Side-chain substitutions in a nanobody against a Halorhodospira protein

The target is the "transposase and inactivated derivatives-like protein" of Halorhodospira, or possibly one domain of it.

Target sequence: MHQEVSPQGRCVRFCLTTHGRHPWLARPEAVQRLRTAFRQVARRRPLVWDAAVVLPDAVHGLWRLPPDDPDPRPRWQAAKAHCTRHLRHWPGLPRGRLWRPGVAWWDVDPEAWREALDHIHWEPVRRGLVGRPEGWRYSSYRRCLAAGLYPAGWSGPQGGA

Starting nanobody, numbered sequentially along the chain: EVQLVESGGGVVQPGGSLRLSCAASGFTLGFYAMAWYRQAAGIERELIASIFSVFTIHYVDSVKGRFTISRDNSENTMYLQMNSLRAEDTGLYYCARLDFFEFDTDYWGQGTLVTVSS

The predicted pose of the binder on its target:
């Protein structure tokens, strides 16, 4: 019988999706609001981003959560609520909900951590938004490249390019 | 308030050793990805070592085998043990806390100077 949360904490991959996949996210004002929301959440419920990509209709993330507060759900709920309160009346946003209910997510074992990281960083290429991952502004890829996690000219996940 | 303070720099002969420290306050260092960078005169800061988790430590080729990154969670401190120092290791050494959602903002210390000269 295995523990649900290891002493090193919990690693979670997730995707927050906009309601109806309306493409309101990948702009400076929305990304700044996301940063503020998650910074505020992290003060009360610690979290560390190992990877992040903000697409026009989704936020993909890879988190490490502490073992004494490992439930990701209150963190997503608070961040979504923060964004809705502060963006609700912006021009060009859909009337009604900004977010799809729920979050697609799953636990990531240490052996699968690198695969999750790679797939998140490749999302802008897979979605046809850019030709190379370093071309997507709202991505942790360039920081991971600078930190030595990727070689120059990285060609994407094995079997998924 | 997040603060990082580097220490342990100094003057050393080629082949010598130094141990740098990075003391953290305002956050639990062992929970975050951390890195050491160095900056030689006239050059941009370069990554030399990083620790993302217990499973992921990276060194650039020029320091691999000579430098060791570690941390002591009871002291909230990260270390860089530098052995077999060379003249080209001379520079200002910075520790950094990495946060990959901020995209364009890191937390840095002020740096500690290492001079390798005969």
């Amino acid at each position: 019988m295995h523990q649900e949360v290891s002493p090193q904490g919990r690693c979670v991959r997730f995707c927050l999706t906009t309601h109806g996949r309306h493409p309101w996210l990948a702009r400076p004002e929305a990304v700044q609001r996301l940063r503020t929301a998650f910074r505020q959440v992290a003060r009360r419920r610690p979290l560390v981003w190992d990877a992040a990509v903000v697409l026009p209709d989704a936020v993909h993330g890879l988190w490490r959560l502490p073992p004494d507060d490992p439930d990701p759900r209150p963190r997503w709920q608070a961040a979504k609520a923060h964004c809705t309160r502060h963006l609700r009346h912006w021009p060009g946003l859909p009337r009604g909900r900004l977010w799809r209910p729920g979050v697609a997510w799953w636990d990531v074992d240490p052996e699968a951590w690198r695969e999750a990281l790679d797939h998140i960083h490749w999302e802008p290429v897979r979605r046809g938004l850019v030709g190379r991952p370093e071309g997507w502004r709202y991505s942790s890829y360039r920081r991971c490249l600078a930190a030595g996690l990727y070689p120059a000219g990285w060609s994407g996940p094995q079997g998924g390019a | 308030e997040v603060q990082l303070v580097e220490s342990g720099g100094g003057v050393v002969q080629p082949g010598g050793s130094l141990r740098l420290s990075c003391a953290a306050s305002g956050f639990t260092l062992g929970f975050y990805a951390m890195a050491w960078y160095r900056q030689a005169a006239g050059i941009e800061r370069e990554l030399i070592a990083s620790i993302f988790s217990v499973f992921t430590i990276h060194y650039v080729d020029s320091v691999k085998g000579r430098f060791t990154i570690s941390r002591d969670n009871s002291e909230n401190t990260m270390y860089l043990q530098m052995n077999s120092l060379r003249a080209e290791d001379t520079g200002l050494y910075y520790c950094a806390r990495l946060d990959f959602f901020e995209f364009d903002t890191d937390y840095w210390g002020q740096g500690t100077l290492v001079t390798v000269s005969s």

All structures and binding changes here are a computational model's predictions, not measurements.

Problem: F100, in the binder's CDR3, rests against target D50, S140, R143 and C144. What does F100Y do?

Solution: Predicted binding is reduced, so the starting design remains the template, the best design so far. The model cannot place this variant reliably. The added hydroxyl may be hard to accommodate in an enclosed spot.

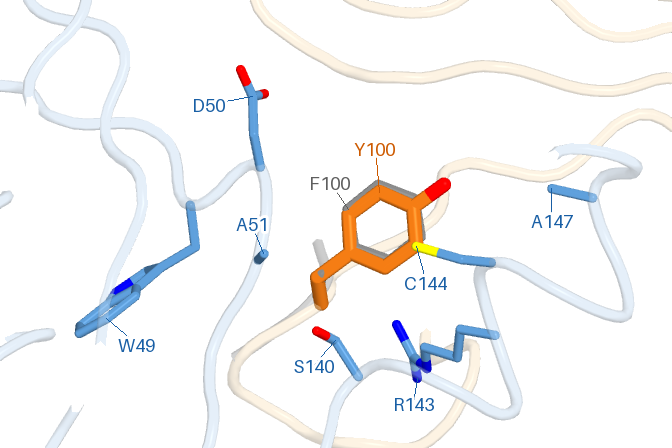
F100Y, with the old side chain gray, the new one orange and target residues, including D50, S140, R143 and C144, blue. Only one of the repeated predictions is pictured each time, with dashes for its possible hydrogen bonds; only those that persist from model to model count as bonds in the text.

Problem: Binder A33, in CDR1, has no consistent target contact, while F101, in CDR3, touches target L34, R35, F38, W49 and A52. How do A33V and F101Y fare together?

Solution: The variant is less likely to bind, by the model, and is set aside. No dependable pose emerges. A hydroxyl could suit this largely nonpolar patch poorly, or valine could crowd CDR1, but the two effects cannot be separated.

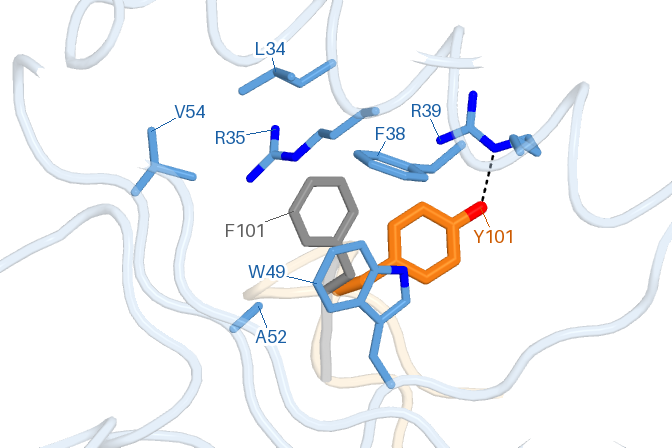
F101Y among target L34, R35, F38 and W49.

Problem: The binder's CDR2 residue F52 lies against target A147 and L149. What follows from F52Q?

Solution: It is predicted to bind more weakly, and F52 stays. The binding geometry becomes uncertain. A polar amide is probably a poor replacement for a ring covering hydrophobic side chains.

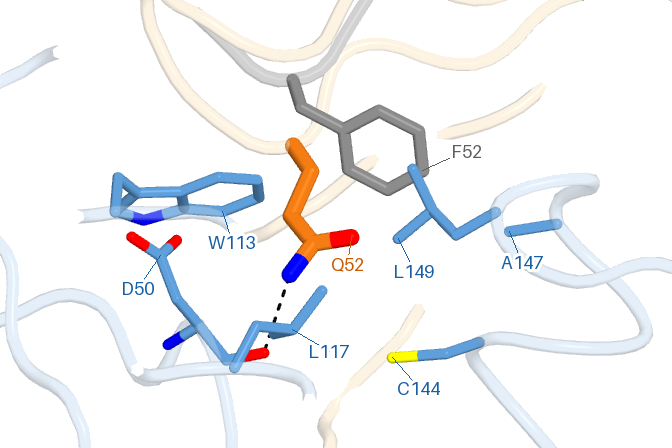
F52Q near target W113, A147 and L149.

Problem: Binder D99, in CDR3, hydrogen-bonds through its backbone to target R143. Does D99L make a difference?

Solution: Predicted binding is essentially unchanged, and the template keeps D99. Leucine retains the backbone bond, which needs no particular side chain. Binder F100, F101 and F103 lose contact with target S140, F38 and Y138, respectively, at no evident net cost.

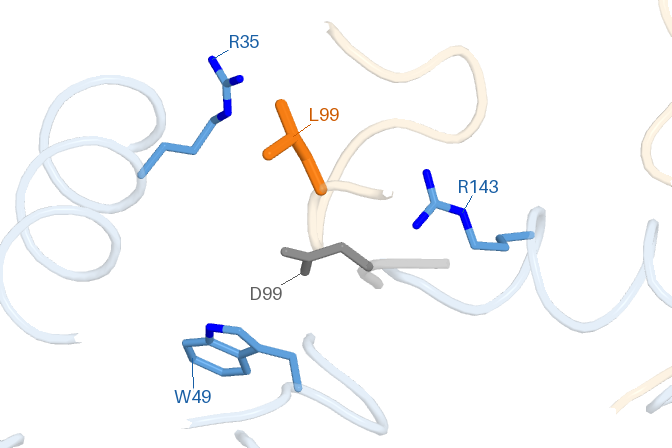
D99L with target R35, W49 and R143.

Problem: Binder F55, in CDR2, makes no lasting contact with the target. What happens with F55G?

Solution: The variant is predicted to bind much more tightly and becomes the template. Glycine makes no lasting contact either, but binder S53 now touches and hydrogen-bonds to target R64, and binder F31 reaches target Q8. Removing the ring, or gaining glycine's backbone freedom, may let the neighbouring residues settle against the target.

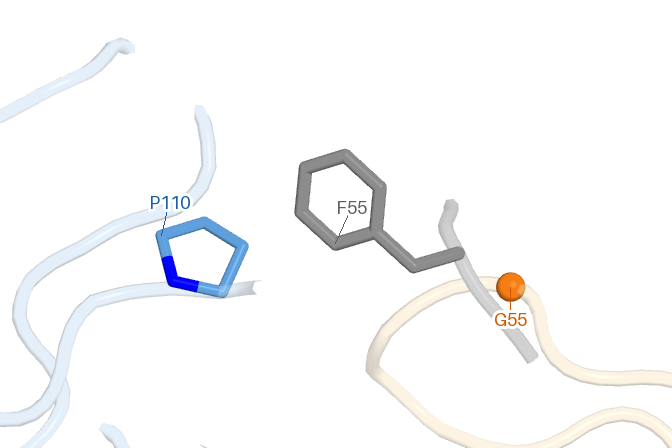
F55G near target P110.

Problem: Binder D104, in CDR3, only grazes target R143. What is the effect of D104L?

Solution: Predicted binding is sharply reduced, and the substitution is dropped. Leucine grazes R143 just as lightly, so the contacts do not explain the result. Possibly a hydrophobic side chain here favors a different loop shape.

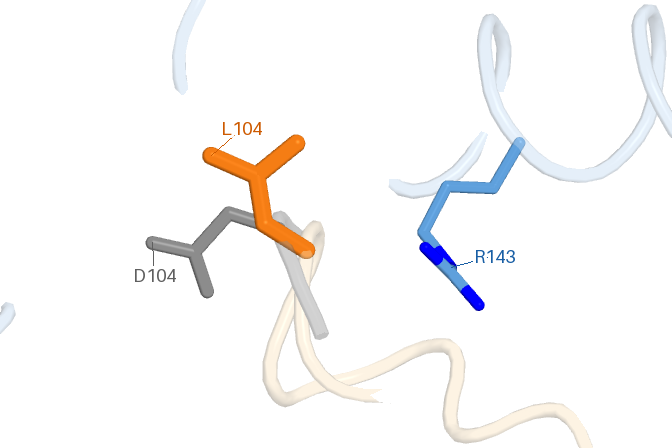
D104L beside target R143.

Problem: Binder H58, in CDR2, touches target G148 and hydrogen-bonds to its backbone. Binder F103, in CDR3, currently meets target R35, A52, Y138, S139 and S140. What comes of combining H58Q and F103Y?

Solution: The pair is predicted to destabilize the complex, and neither is kept. Q58 touches target G148 and L149 without the hydrogen bond. Y103 lies against target R35 and R143 and bonds to the S139 backbone. Binder F52 and V54 also gain contact with target W113 and P110, respectively. The lost histidine bond or the altered ring packing may outweigh these gains, though neither substitution is tested alone.

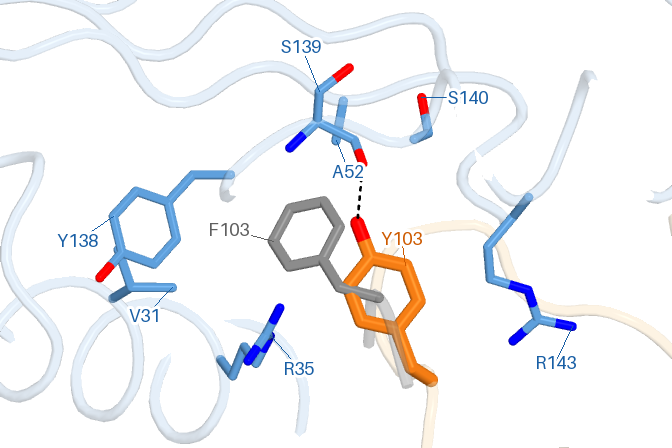
F103Y with target R35, Y138, S139 and R143.

Problem: Binder S53, in CDR2, hydrogen-bonds to target D50 and R64 and sits against the latter. How does S53D compare?

Solution: By the model, it is far less likely to bind, so serine stays. No reliable arrangement of the complex is found. Aspartate could in principle pair with R64, but it is larger than serine and may be repelled by D50.

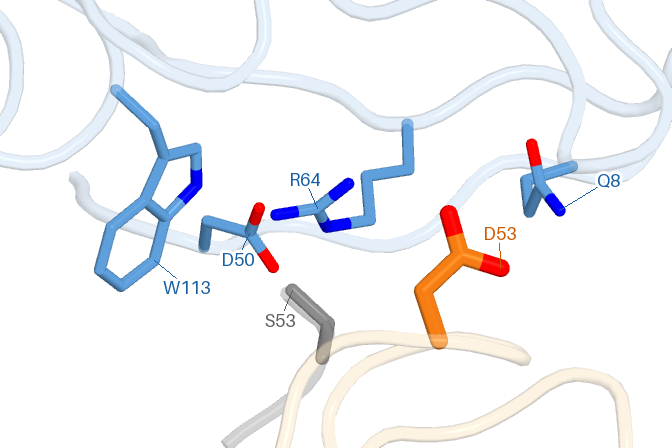
S53D near target Q8, D50 and R64.

Problem: Binder D104 has only its glancing contact with target R143. What does D104E change?

Solution: Predicted binding stays about level, and the template is retained. Glutamate keeps both the charge and the marginal contact, suggesting that a little extra length hardly matters here.

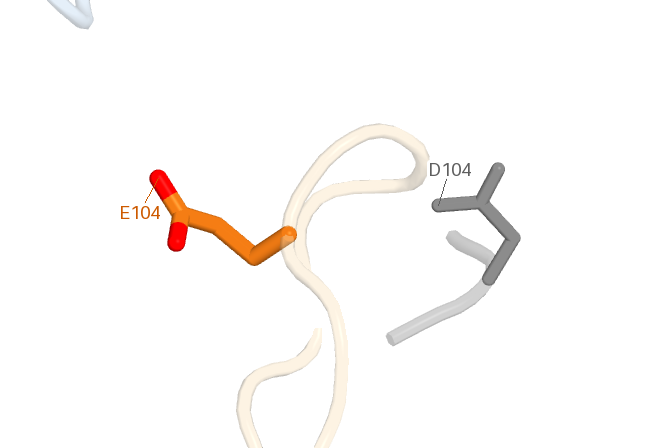
D104E, with the old binder laid onto the new pose and no target residue close enough to draw.

Problem: The binder's S53 has target D50 and R64 as hydrogen-bond partners. What about S53R?

Solution: This variant is predicted to bind far more weakly and is discarded. Its position on the target is unresolved. Arginine may crowd the site and repel R64. Taken with S53D, this suggests that a small neutral side chain fits best between the opposite charges.

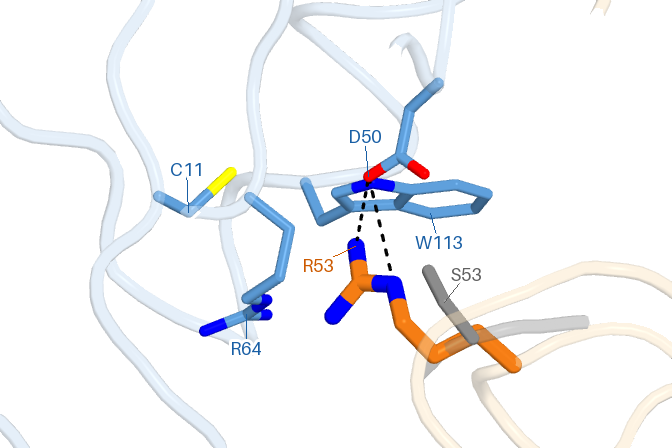
S53R near target D50, R64 and W113.

Problem: D104R reverses the charge of the binder residue that skims target R143. How does the model respond?

Solution: Predicted binding is much the same, and D104 remains. Arginine also just skims R143, so charge pairing seems unimportant here. With glutamate and arginine tolerated and leucine not, the position appears to need a hydrophilic side chain.

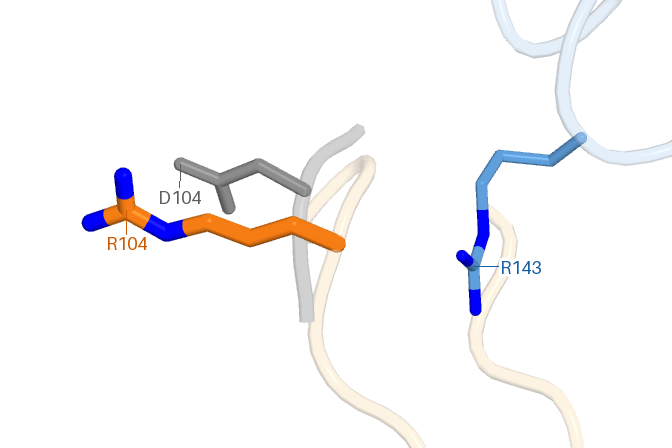
D104R beside target R143.

Problem: Binder S50, in CDR2, hydrogen-bonds to the backbone of target A147. What results from S50W?

Solution: It is predicted to destabilize the complex greatly and is not carried forward. The model gives no trustworthy pose. The bulky indole probably cannot fit where serine approaches the target's backbone, and the bonding hydroxyl is gone.

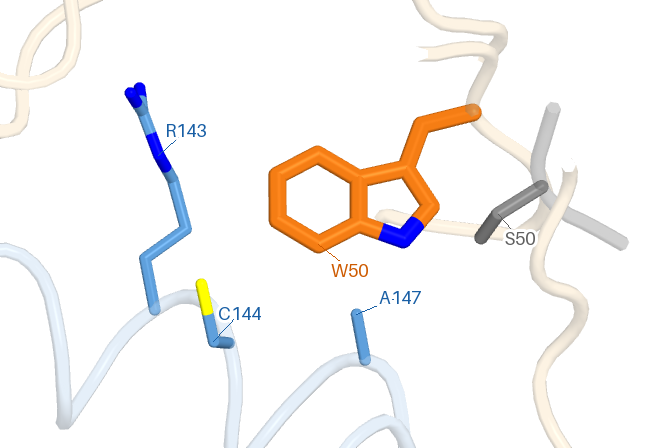
S50W with target R143, C144 and A147.

Problem: In the template's CDR3, F100 touches target D50, R143 and C144, and the T105 backbone hydrogen-bonds to target R143. How does F100M with T105Y perform?

Solution: Predicted binding is improved, and both substitutions join the template. M100 keeps the ring's partners and adds target W49 and S140, while Y105 only brushes R143. Binder F31, S50 and F52 gain contact with target V48, A147 and W113, respectively. Flexible methionine may follow this surface better than a rigid ring, but the gain can only be assigned to the pair.

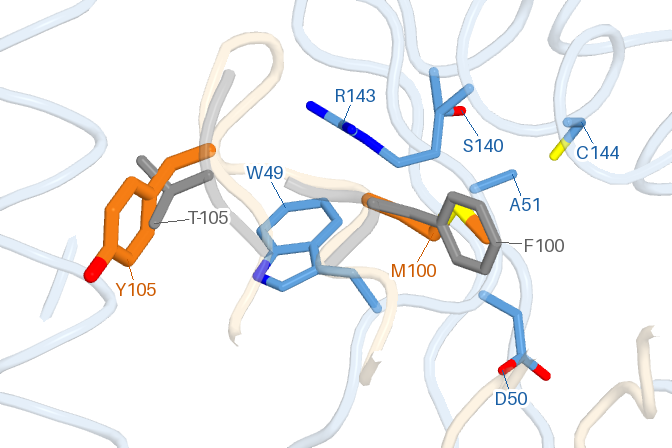
F100M and T105Y with target W49, D50, S140, R143 and C144.

Problem: Binder D99 still holds target R143 through a backbone hydrogen bond. What does D99S do?

Solution: The variant is more likely to bind, by the model, and takes over as the template. Serine bonds to R143 through its side chain. Binder F31 gains target G9, and binder F101 gains target Y138 and S139, while the contacts just acquired by F31, S50 and F52 disappear. Since leucine made no difference on an earlier template, the small hydroxyl side chain may matter more than the loss of charge.

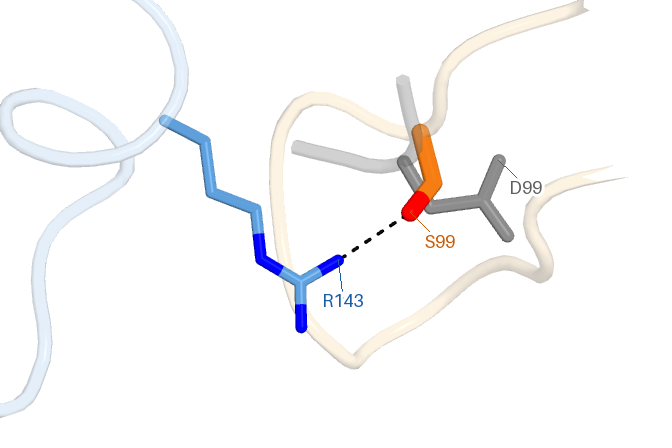
D99S beside target R143.

Problem: Binder E102, in CDR3, lies along target R35 and forms a salt bridge with it, while its backbone bonds to target R35 and R39. Does E102D matter?

Solution: Predicted binding is practically unchanged, so E102 stays. Aspartate loses the packing against R35 but keeps the salt bridge and backbone bonds, as nearby CDR3 contacts shift. Those polar links seem to work at either length.

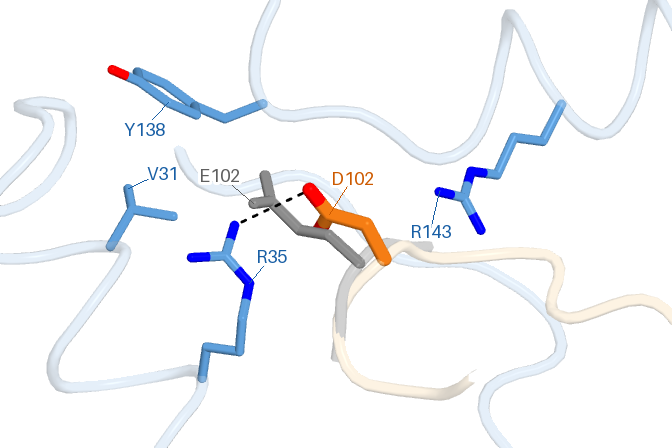
E102D with target V31, R35, Y138 and R143.

Problem: Binder Y32, in CDR1, leans on target V48. What is the outcome of Y32A?

Solution: The variant is predicted to bind more weakly, and tyrosine is retained. Alanine scarcely reaches V48, although binder F31 now touches it. Among other shifts, binder S99 trades its side-chain bond to target R143 for a backbone one, and binder F101 loses target Y138 and S139. The tyrosine may both cover V48 and help position CDR3.

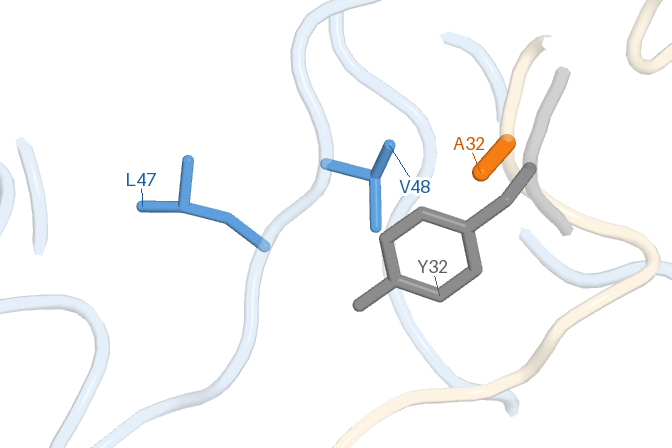
Y32A near target L47 and V48.

The best design overall carries F55G, D99S, F100M and T105Y. It has a confidently modelled interface and is predicted to bind much more tightly than the start.

Final sequence: EVQLVESGGGVVQPGGSLRLSCAASGFTLGFYAMAWYRQAAGIERELIASIFSVGTIHYVDSVKGRFTISRDNSENTMYLQMNSLRAEDTGLYYCARLSMFEFDYDYWGQGTLVTVSS

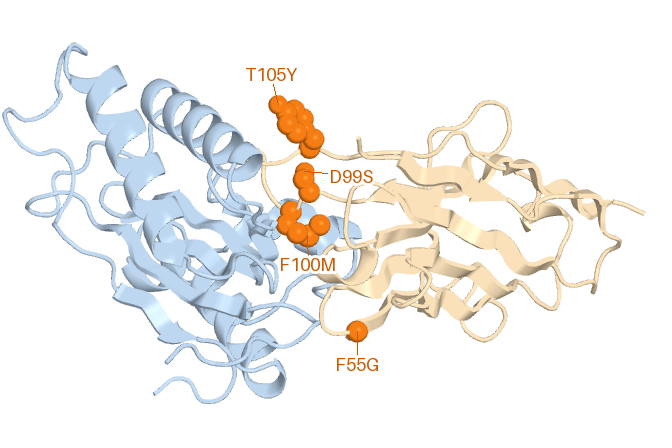
The whole final complex, with the target pale blue, the binder pale orange and side chains that differ from the start as orange spheres.

The predictions favor a binder whose CDR3 pairs hydrophobic side chains with polar links to the target's arginines. In the final model, binder M100 meets target D50 and C144. Binder F101 covers target A52, V54 and Y138 to S140, and binder F103 covers target L34, R35, F38 and W49, so the two rings have roughly exchanged their starting patches. Around them, binder S99 bonds to target R143, an acidic residue at binder position 102 pairs with target R35, and binder Y105 now bonds to target R39.

In the binder's other loops, the model favors aromatic rings at 32, against target V48, and at 52, against target A147 and L149. Binder F31 also contacts the target around Q8 and P66, though it is never varied. Small serines suit binder positions 50 and 53, bonding to the target's A147 backbone and R64, and glycine is strongly preferred to phenylalanine at 55.

The predictions argue most strongly against bulk at binder position 50, either charge at 53 and leucine at 104. They also disfavor glutamine at 52, alanine at 32 and tyrosine at 100. Tyrosine at 101 or 103 is suspect too, but each appears only alongside another substitution.